The target was GK0640, a UPF0342 family protein from Geobacillus kaustophilus. The site was almost entirely helical, with methionines and other hydrophobic side chains set among glutamines.

Target sequence: MSEPLHALAKQLEQAIRASEPFQQLKRAYEDVRRDETAYRMFANVRDIQLQLHEKQMRGAAILPDEIEQAQKAMALAQQNEKLARLMALEQQMSMTIAEVQQIAMKPLEELHRSFMEGR

The binder was a 121-residue nanobody, which began as: QWQLVESGGGLVQAGGSLRLSCTASGFVFLLYNMGWYRQTAGNEREWVALINVLGDAEYADSVKGRFTISRDNAKNTVYLQMNSLKPEDTAVYYCTAQLPFLPPKGGGIYWGQGTPVTVSS

Predicted complex (target, then binder):
Amino acid sequence: MSEPLHALAKQLEQAIRASEPFQQLKRAYEDVRRDETAYRMFANVRDIQLQLHEKQMRGAAILPDEIEQAQKAMALAQQNEKLARLMALEQQMSMTIAEVQQIAMKPLEELHRSFMEGR
Amino acid sequence: QWQLVESGGGLVQAGGSLRLSCTASGFVFLLYNMGWYRQTAGNEREWVALINVLGDAEYADSVKGRFTISRDNAKNTVYLQMNSLKPEDTAVYYCTAQLPFLPPKGGGIYWGQGTPVTVSS
């Protein structure tokens, strides 16, 4: 990575760490860690997501029992106030990161569009 | 292979309504936060709405009160109901899918091809 881009990326990292959405998310993770029941539910949901995501990406069949397990895990997570708050804050942070990524990708997207239109 | 297919775009008069749909295949849909972005010519894609795996919705300030996002996990479909449309809502609308709790390794966000919406005055 070029030196100017690296310096800007480090500034962005620092801004994210200092931001209110990140600090709220950090506290929500700490609240889950201190609650054994919430932590076990979180870990179960995360493990199911990782397993099924990996299978989906390689095109492997998802078994009916695996879908049922995912449904049950999500239903339990929905009833846990700390997990519900964590999921909402994760969504907010994901939106922020996606916007940053879109800004960074704009020059490449414009290049691709110009090439196709200038045929 | 996974796919996100948007539909429901088109031409509409200002003050009118449209309902966009995005159907997912190749995903375990209930695991994904779903969303809508839009892009006008020459601008960045901007976030419009997001609905998490629990059904909690969030909206950009510019569309609050006019747009409603919803999901139907049985149909693997997310919707964007757009009411009181304005010319500035003219854009290509993109559906998105993202796993919560995972870092965005390998792209992180999955994008549809987009459906154009034109709001004439």
């Amino acid at each position: 990575m070029s030196e100017p881009l690296h310096a800007l990326a480090k500034q962005l990292e620092q801004a994210i760490r200092a931001s209110e959405p990140f600090q709220q998310l950090k506290r929500a993770y700490e609240d889950v860690r201190r609650d054994e029941t919430a932590y076990r539910m979180f870990a179960n949901v995360r493990d199911i997501q990782l397993q099924l995501h990996e299978k989906q990406m390689r095109g492997a069949a998802i078994l009916p029992d695996e879908i049922e397990q995912a449904q049950k895990a999500m239903a339990l997570a929905q009833q846990n106030e700390k997990l519900a708050r964590l999921m909402a804050l994760e969504q907010q942070m994901s939106m922020t990161i996606a916007e940053v990524q879109q800004i960074a990708m704009k020059p490449l997207e414009e290049l691709h569009r110009s090439f196709m239109e200038g045929r | 292979q996974w796919q996100l297919v948007e539909s429901g775009g088109g031409l509409v008069q200002a003050g009118g309504s449209l309902r966009l749909s995005c159907t997912a295949s190749g995903f375990v849909f209930l695991l994904y936060n779903m969303g809508w972005y839009r892009q006008t010519a020459g601008n960045e894609r901007e976030w419009v709405a997001l609905i998490n795996v629990l059904g909690d919705a969030e909206y950009a300030d510019s569309v609050k009160g006019r747009f409603t996002i919803s999901r139907d996990n049985a149909k693997n479909t997310v919707y964007l109901q757009m009411n009181s449309l304005k010319p500035e809502d003219t854009a290509v609308y993109y559906c998105t899918a993202q796993l919560p709790f995972l870092p965005p390794k390998g792209g992180g966000i999955y994008w549809g091809q987009g459906t154009p919406v034109t709001v004439s005055s």

The structures and changes in binding described here were all predicted, and none was measured. Numbering runs sequentially along each chain rather than by an antibody scheme.

In the starting model, the binder's CDR1 lay against target Q49, H53, Q56 and A70, CDR2 against M74 and Q78, and F101 of CDR3 among F42, V45, L86 and M87. The framework covered target M95 and Q102. Each mutant was made from, and compared with, the best design so far, called the template.

Swapping in K105R left predicted binding about the same. This CDR3 lysine had no stable partner, and the arginine only grazed target E54. The pose shifted, but exchanging one positive charge for another at the periphery brought no advantage, and the lysine stayed.

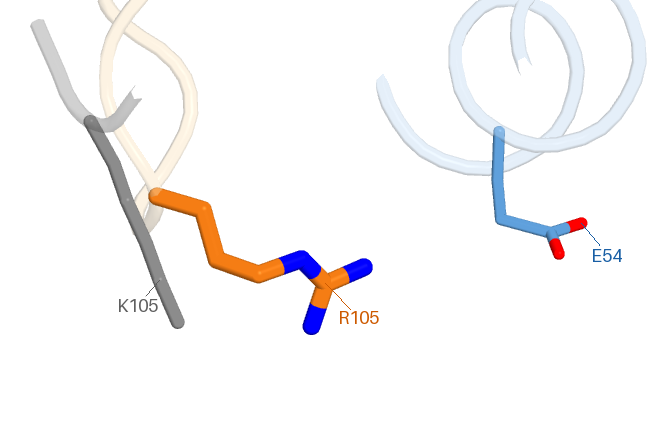
K105R beside target E54, with the old side chain in gray, the new one in orange and the target in blue. Dashes in these pictures mark polar contacts in a single prediction; the text follows the consensus of the predictions, so the two can differ.

E58N, in CDR2, yielded a tighter predicted binder and became the template. The glutamate had brushed target Q92, and the asparagine brushed both Q91 and Q92. Such light contacts do not explain the gain, though a neutral amide may be cheaper than a carboxylate to shield partly from water.

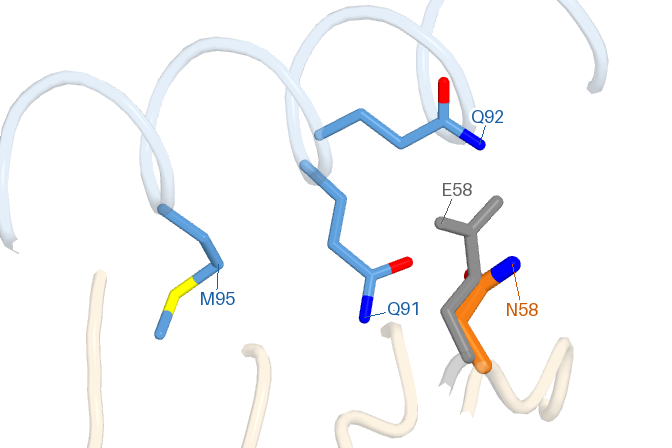
E58N with target Q91, Q92 and M95.

The F101L mutant was expected to bind about as tightly as the template and was not kept. Like the phenylalanine, the leucine rested against target F42, M87 and E90, losing L86 but adding a backbone hydrogen bond to E90. A smaller hydrophobic side chain could apparently do much of the ring's work.

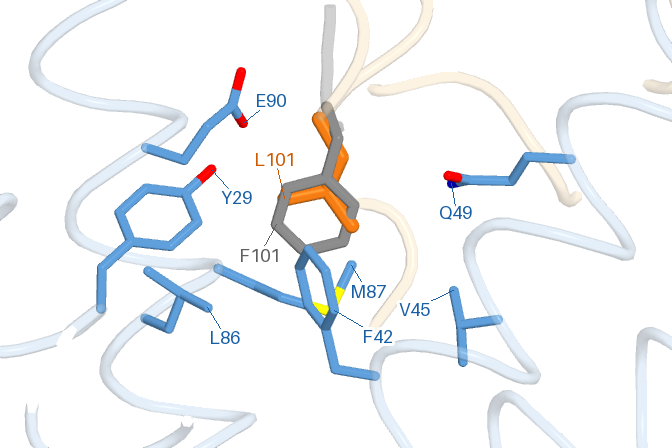
F101L with target F42, V45, L86, M87 and E90.

Introducing Y32S in CDR1 left an equally good binder in the prediction, so the tyrosine stayed. Its hydrogen bonds to target H53 and Q56 disappeared, and the serine found no lasting contact. The nanobody shifted, however, and its Q1 and the backbone of S25 took over those partners, which may have offset the loss.

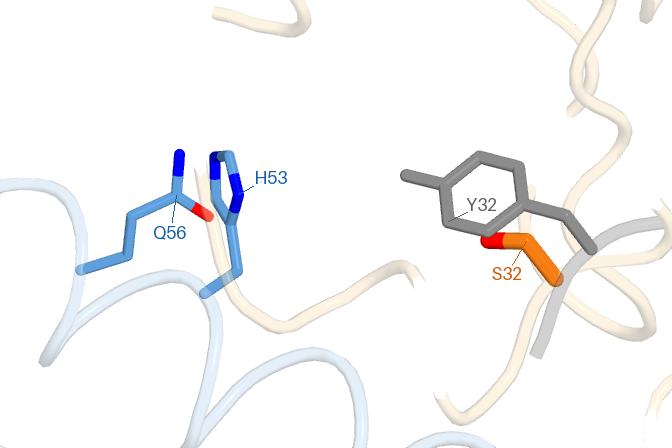
Y32S with target H53 and Q56.

V28I, also in CDR1, was predicted to give what was probably a looser binder, and was set aside. The isoleucine preserved the valine's packing against target L52 and I62 but lost both the packing and the backbone hydrogen bond at Q56. Binder Y32 also lost its bond to target H53, suggesting a less favorable seating of the loop on this template.

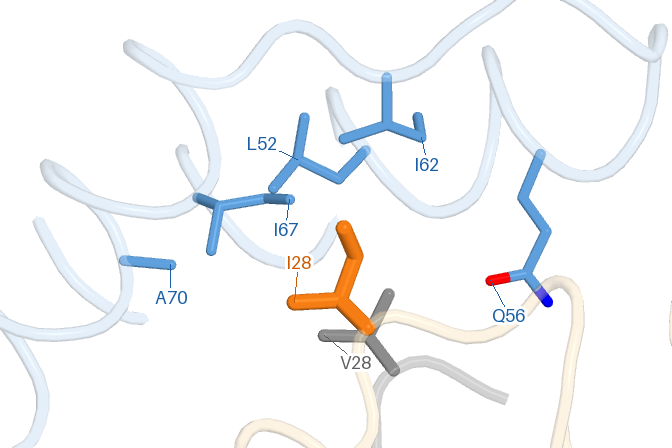
V28I with target L52, Q56 and I62.

The CDR2 mutant L54V was computed to bind about as well as the template, which stayed unchanged. The leucine had reached target Q78, A84 and M87, and the shorter valine still met Q78 and M87. The contact with A84 therefore seemed dispensable.

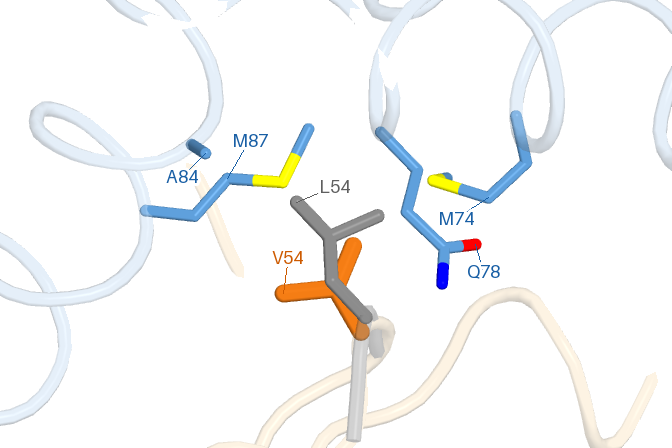
L54V with target M74, Q78, A84 and M87.

Putting P100Q into CDR3 made the nanobody a stronger predicted binder, and the mutation joined E58N in the template. The proline had only skimmed target Q49 and E90. The glutamine lay against target M87 and hydrogen-bonded to its backbone, while its own backbone bonded to Q49. Proline has neither a backbone NH nor a polar side chain, so replacing it plausibly let the loop engage these groups. Binder N52 and the L54 backbone also gained bonds, to target Q91 and Q78 respectively.

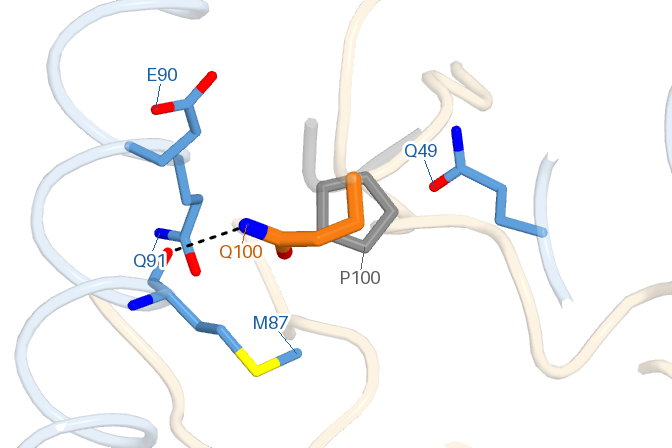
P100Q with target Q49, M87, E90 and Q91.

F101L, applied to this new template, yielded equivalent predicted binding and was not adopted. Here the phenylalanine touched target F42, Q49, L86 and E90, with a backbone hydrogen bond to Q49, whereas the leucine leaned only on H53. The contacts do not explain why so much could be given up.

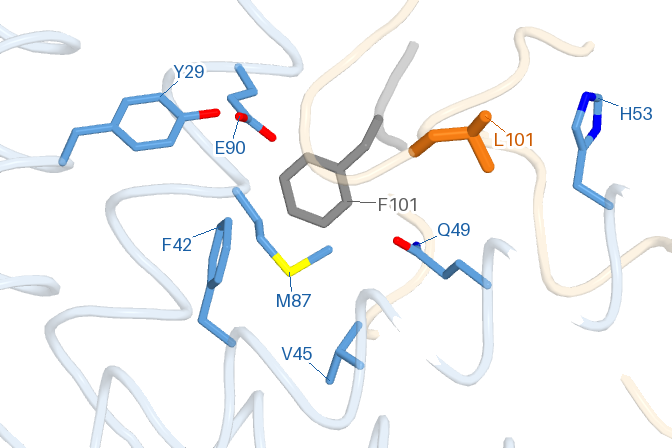
F101L with target F42, Q49, H53 and E90.

The L54A mutant was predicted to bind far less tightly and was discarded. The leucine had spanned target M74, Q78, A84 and M87, with a backbone hydrogen bond to Q78, while the alanine scarcely reached Q78. The pose shifted and the CDR1 contacts rearranged. A lone methyl group was presumably too small to brace CDR2 on this patch.

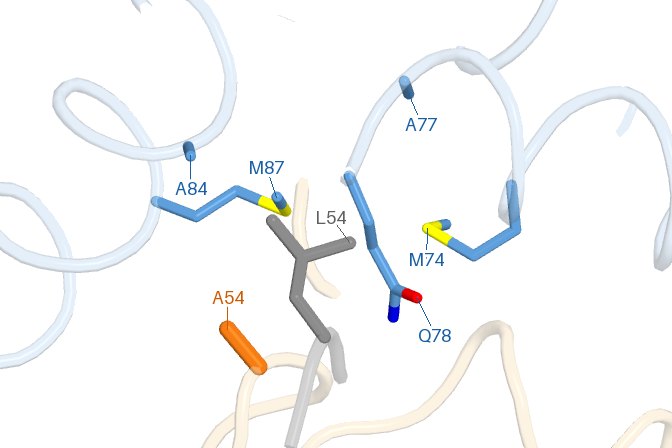
L54A with target M74, Q78, A84 and M87.

Swapping in P104M left a weaker binder in the model, so this CDR3 proline stayed. It had rested on target L50, whereas the methionine went to I97, and CDR2 lost its hydrogen bonds to target Q91 and Q78. The proline's rigidity may have held a loop shape that supported those other contacts.

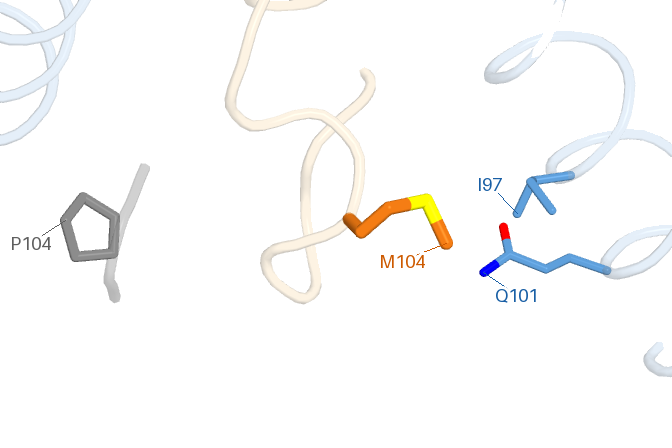
P104M with target I97 and Q101, the old binder superimposed on the new pose.

L31T, in CDR1, gave predicted binding on a par with the template and was not carried forward. Leucine and threonine both sat against target Q49, while contacts elsewhere were traded. The position did not appear to need a large hydrophobic side chain.

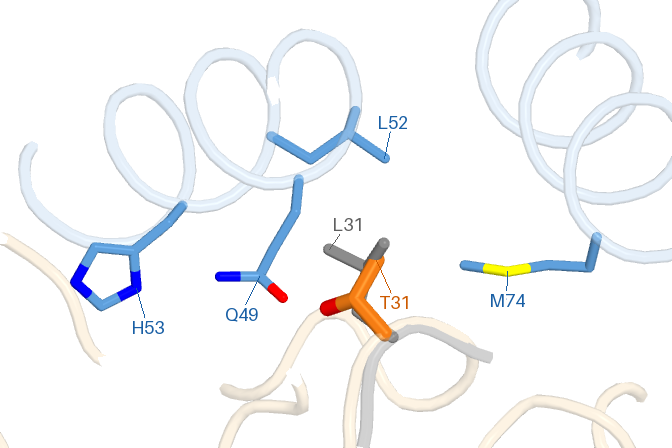
L31T with target Q49, L52, H53 and M74.

The neighboring L30T mutant was expected to bind far more weakly and was dropped. The leucine had packed against target A70 and M74, but the threonine made only glancing contact with Q71 and M74. Binder V28 also lost its backbone bond to target Q56 and its packing with I62. A short polar side chain was probably a poor cover for this nonpolar surface.

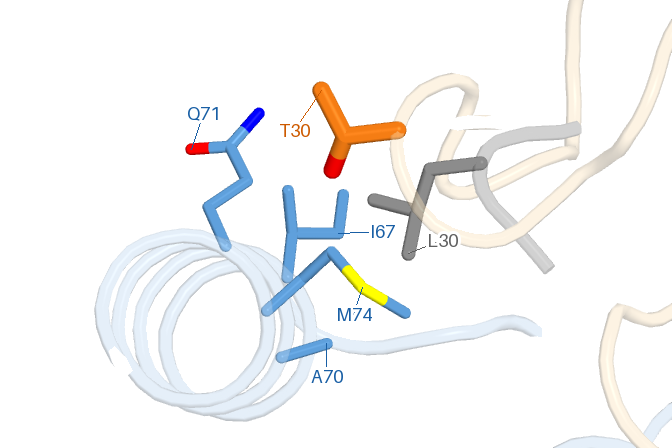
L30T with target I67, A70, Q71 and M74.

Introducing L99N in CDR3 left a far weaker predicted binder, and the leucine was retained. It had lain across target Q49 and H53, and the asparagine replaced that packing with a hydrogen bond to Q49. The pose moved, and binder Y32 lost its bond to target Q56. Polar residues offer packing surfaces too, and the new bond apparently could not repay what was lost.

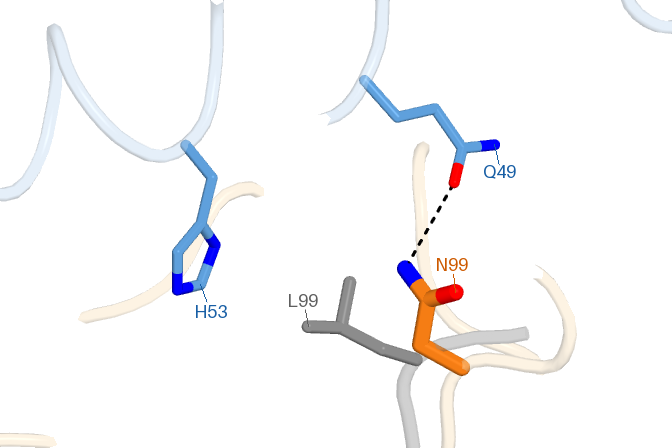
L99N with target Q49 and H53.

V28I, applied now with Q100 in the binder, yielded about the same computed binding and was not kept. This time the isoleucine preserved the valine's contacts with target L52 and I62 and its backbone bond to Q56, and packed against Q56 as well. The site evidently had room for the extra carbon, so the earlier probable loss was unlikely to reflect size alone.

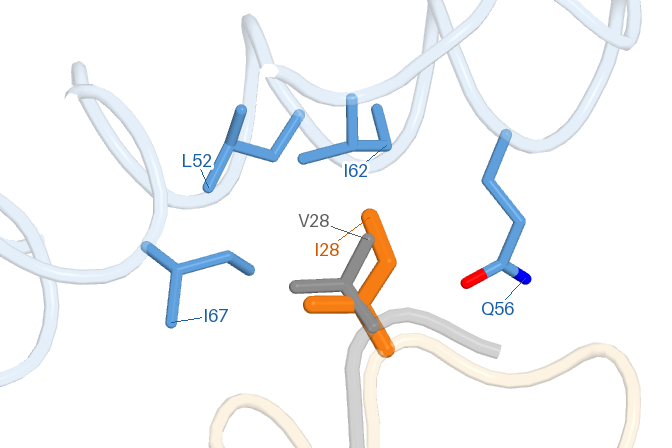
V28I with target L52, Q56, I62 and I67.

The L31H mutant was modelled as binding about as tightly as the template, which again stood. Where the leucine had met only target Q49, the histidine touched Q49, L52, A70 and M74 and hydrogen-bonded to Q49 and the A70 backbone. But the pose shifted, costing binder V28 its bond to target Q56 and binder L30 its contact with A70. Gains and losses may simply have cancelled.

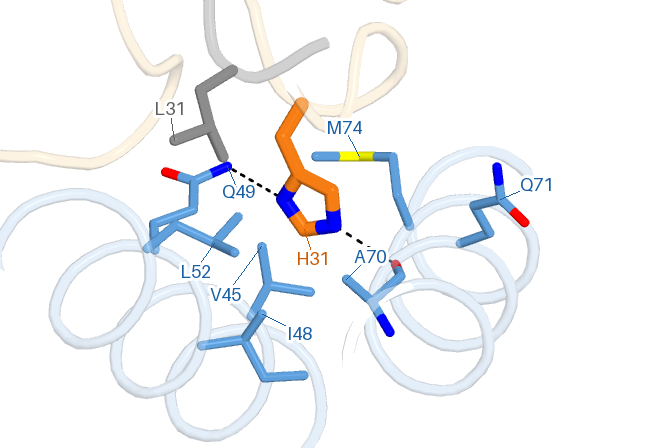
L31H with target Q49, L52, A70 and M74.

Swapping in L54T made a far stronger predicted binder, which became the template. The threonine kept the leucine's packing against target M74 and Q78 but gave up A84, M87 and the backbone bond to Q78. The gains lay elsewhere: binder Q98 hydrogen-bonded to target S94 and the M95 backbone, and binder R45 settled against target Q102. Given the alanine and valine results, the position seemed to need more than a methyl group, and a hydroxyl may suit the surroundings of Q78. Valine was tried on an earlier template, though, and the local contacts do not explain so large a gain.

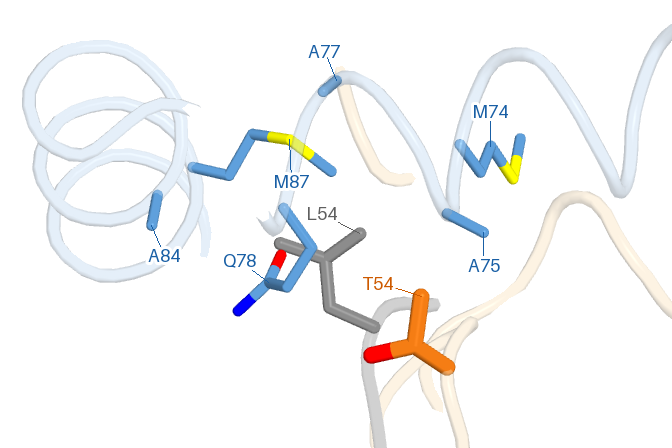
L54T with target M74, Q78, A84 and M87.

The best design carried L54T, E58N and P100Q. It was predicted to bind far better than the starting nanobody, with a confidently modelled interface.

Final sequence: QWQLVESGGGLVQAGGSLRLSCTASGFVFLLYNMGWYRQTAGNEREWVALINVTGDANYADSVKGRFTISRDNAKNTVYLQMNSLKPEDTAVYYCTAQLQFLPPKGGGIYWGQGTPVTVSS

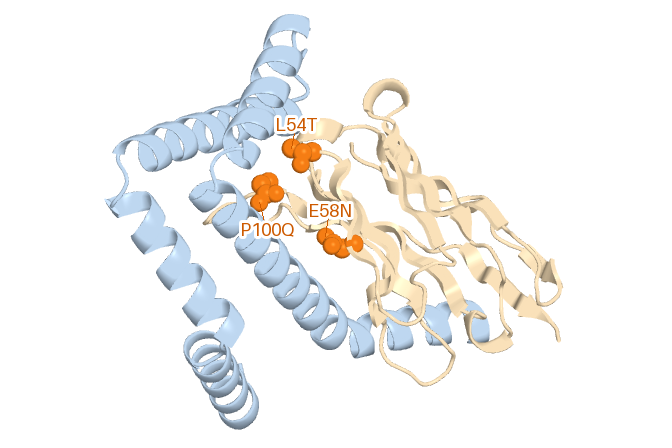
The whole final complex, with the target in pale blue, the binder in pale orange and the side chains from L54T, E58N and P100Q as orange spheres.

For this target, the predictions favored hydrophobic anchors with neutral polar residues around them. The clearest anchors were binder L30, against target I67 and M74, and binder L99, against target Q49 and H53. Among the polar positions, they favored threonine at 54 beside target M74 and Q78, asparagine over glutamate at 58, and glutamine at 100 bridging target Q49 and M87. Binder F101 occupied the patch around target F42 and M87, although leucine served as well. Binder V28 and Y32 held target Q56, and the untested framework residues Y37, R45, W47 and W111 lined the target from M95 to E109.

Binder positions 31, 32 and 105 tolerated the replacements tried, without benefit. The predictions disfavored short polar side chains at 30 and 99, alanine at 54, and methionine in place of proline at 104. Added hydrogen bonds alone were no guarantee of tighter predicted binding, particularly when the nanobody shifted and lost contacts elsewhere.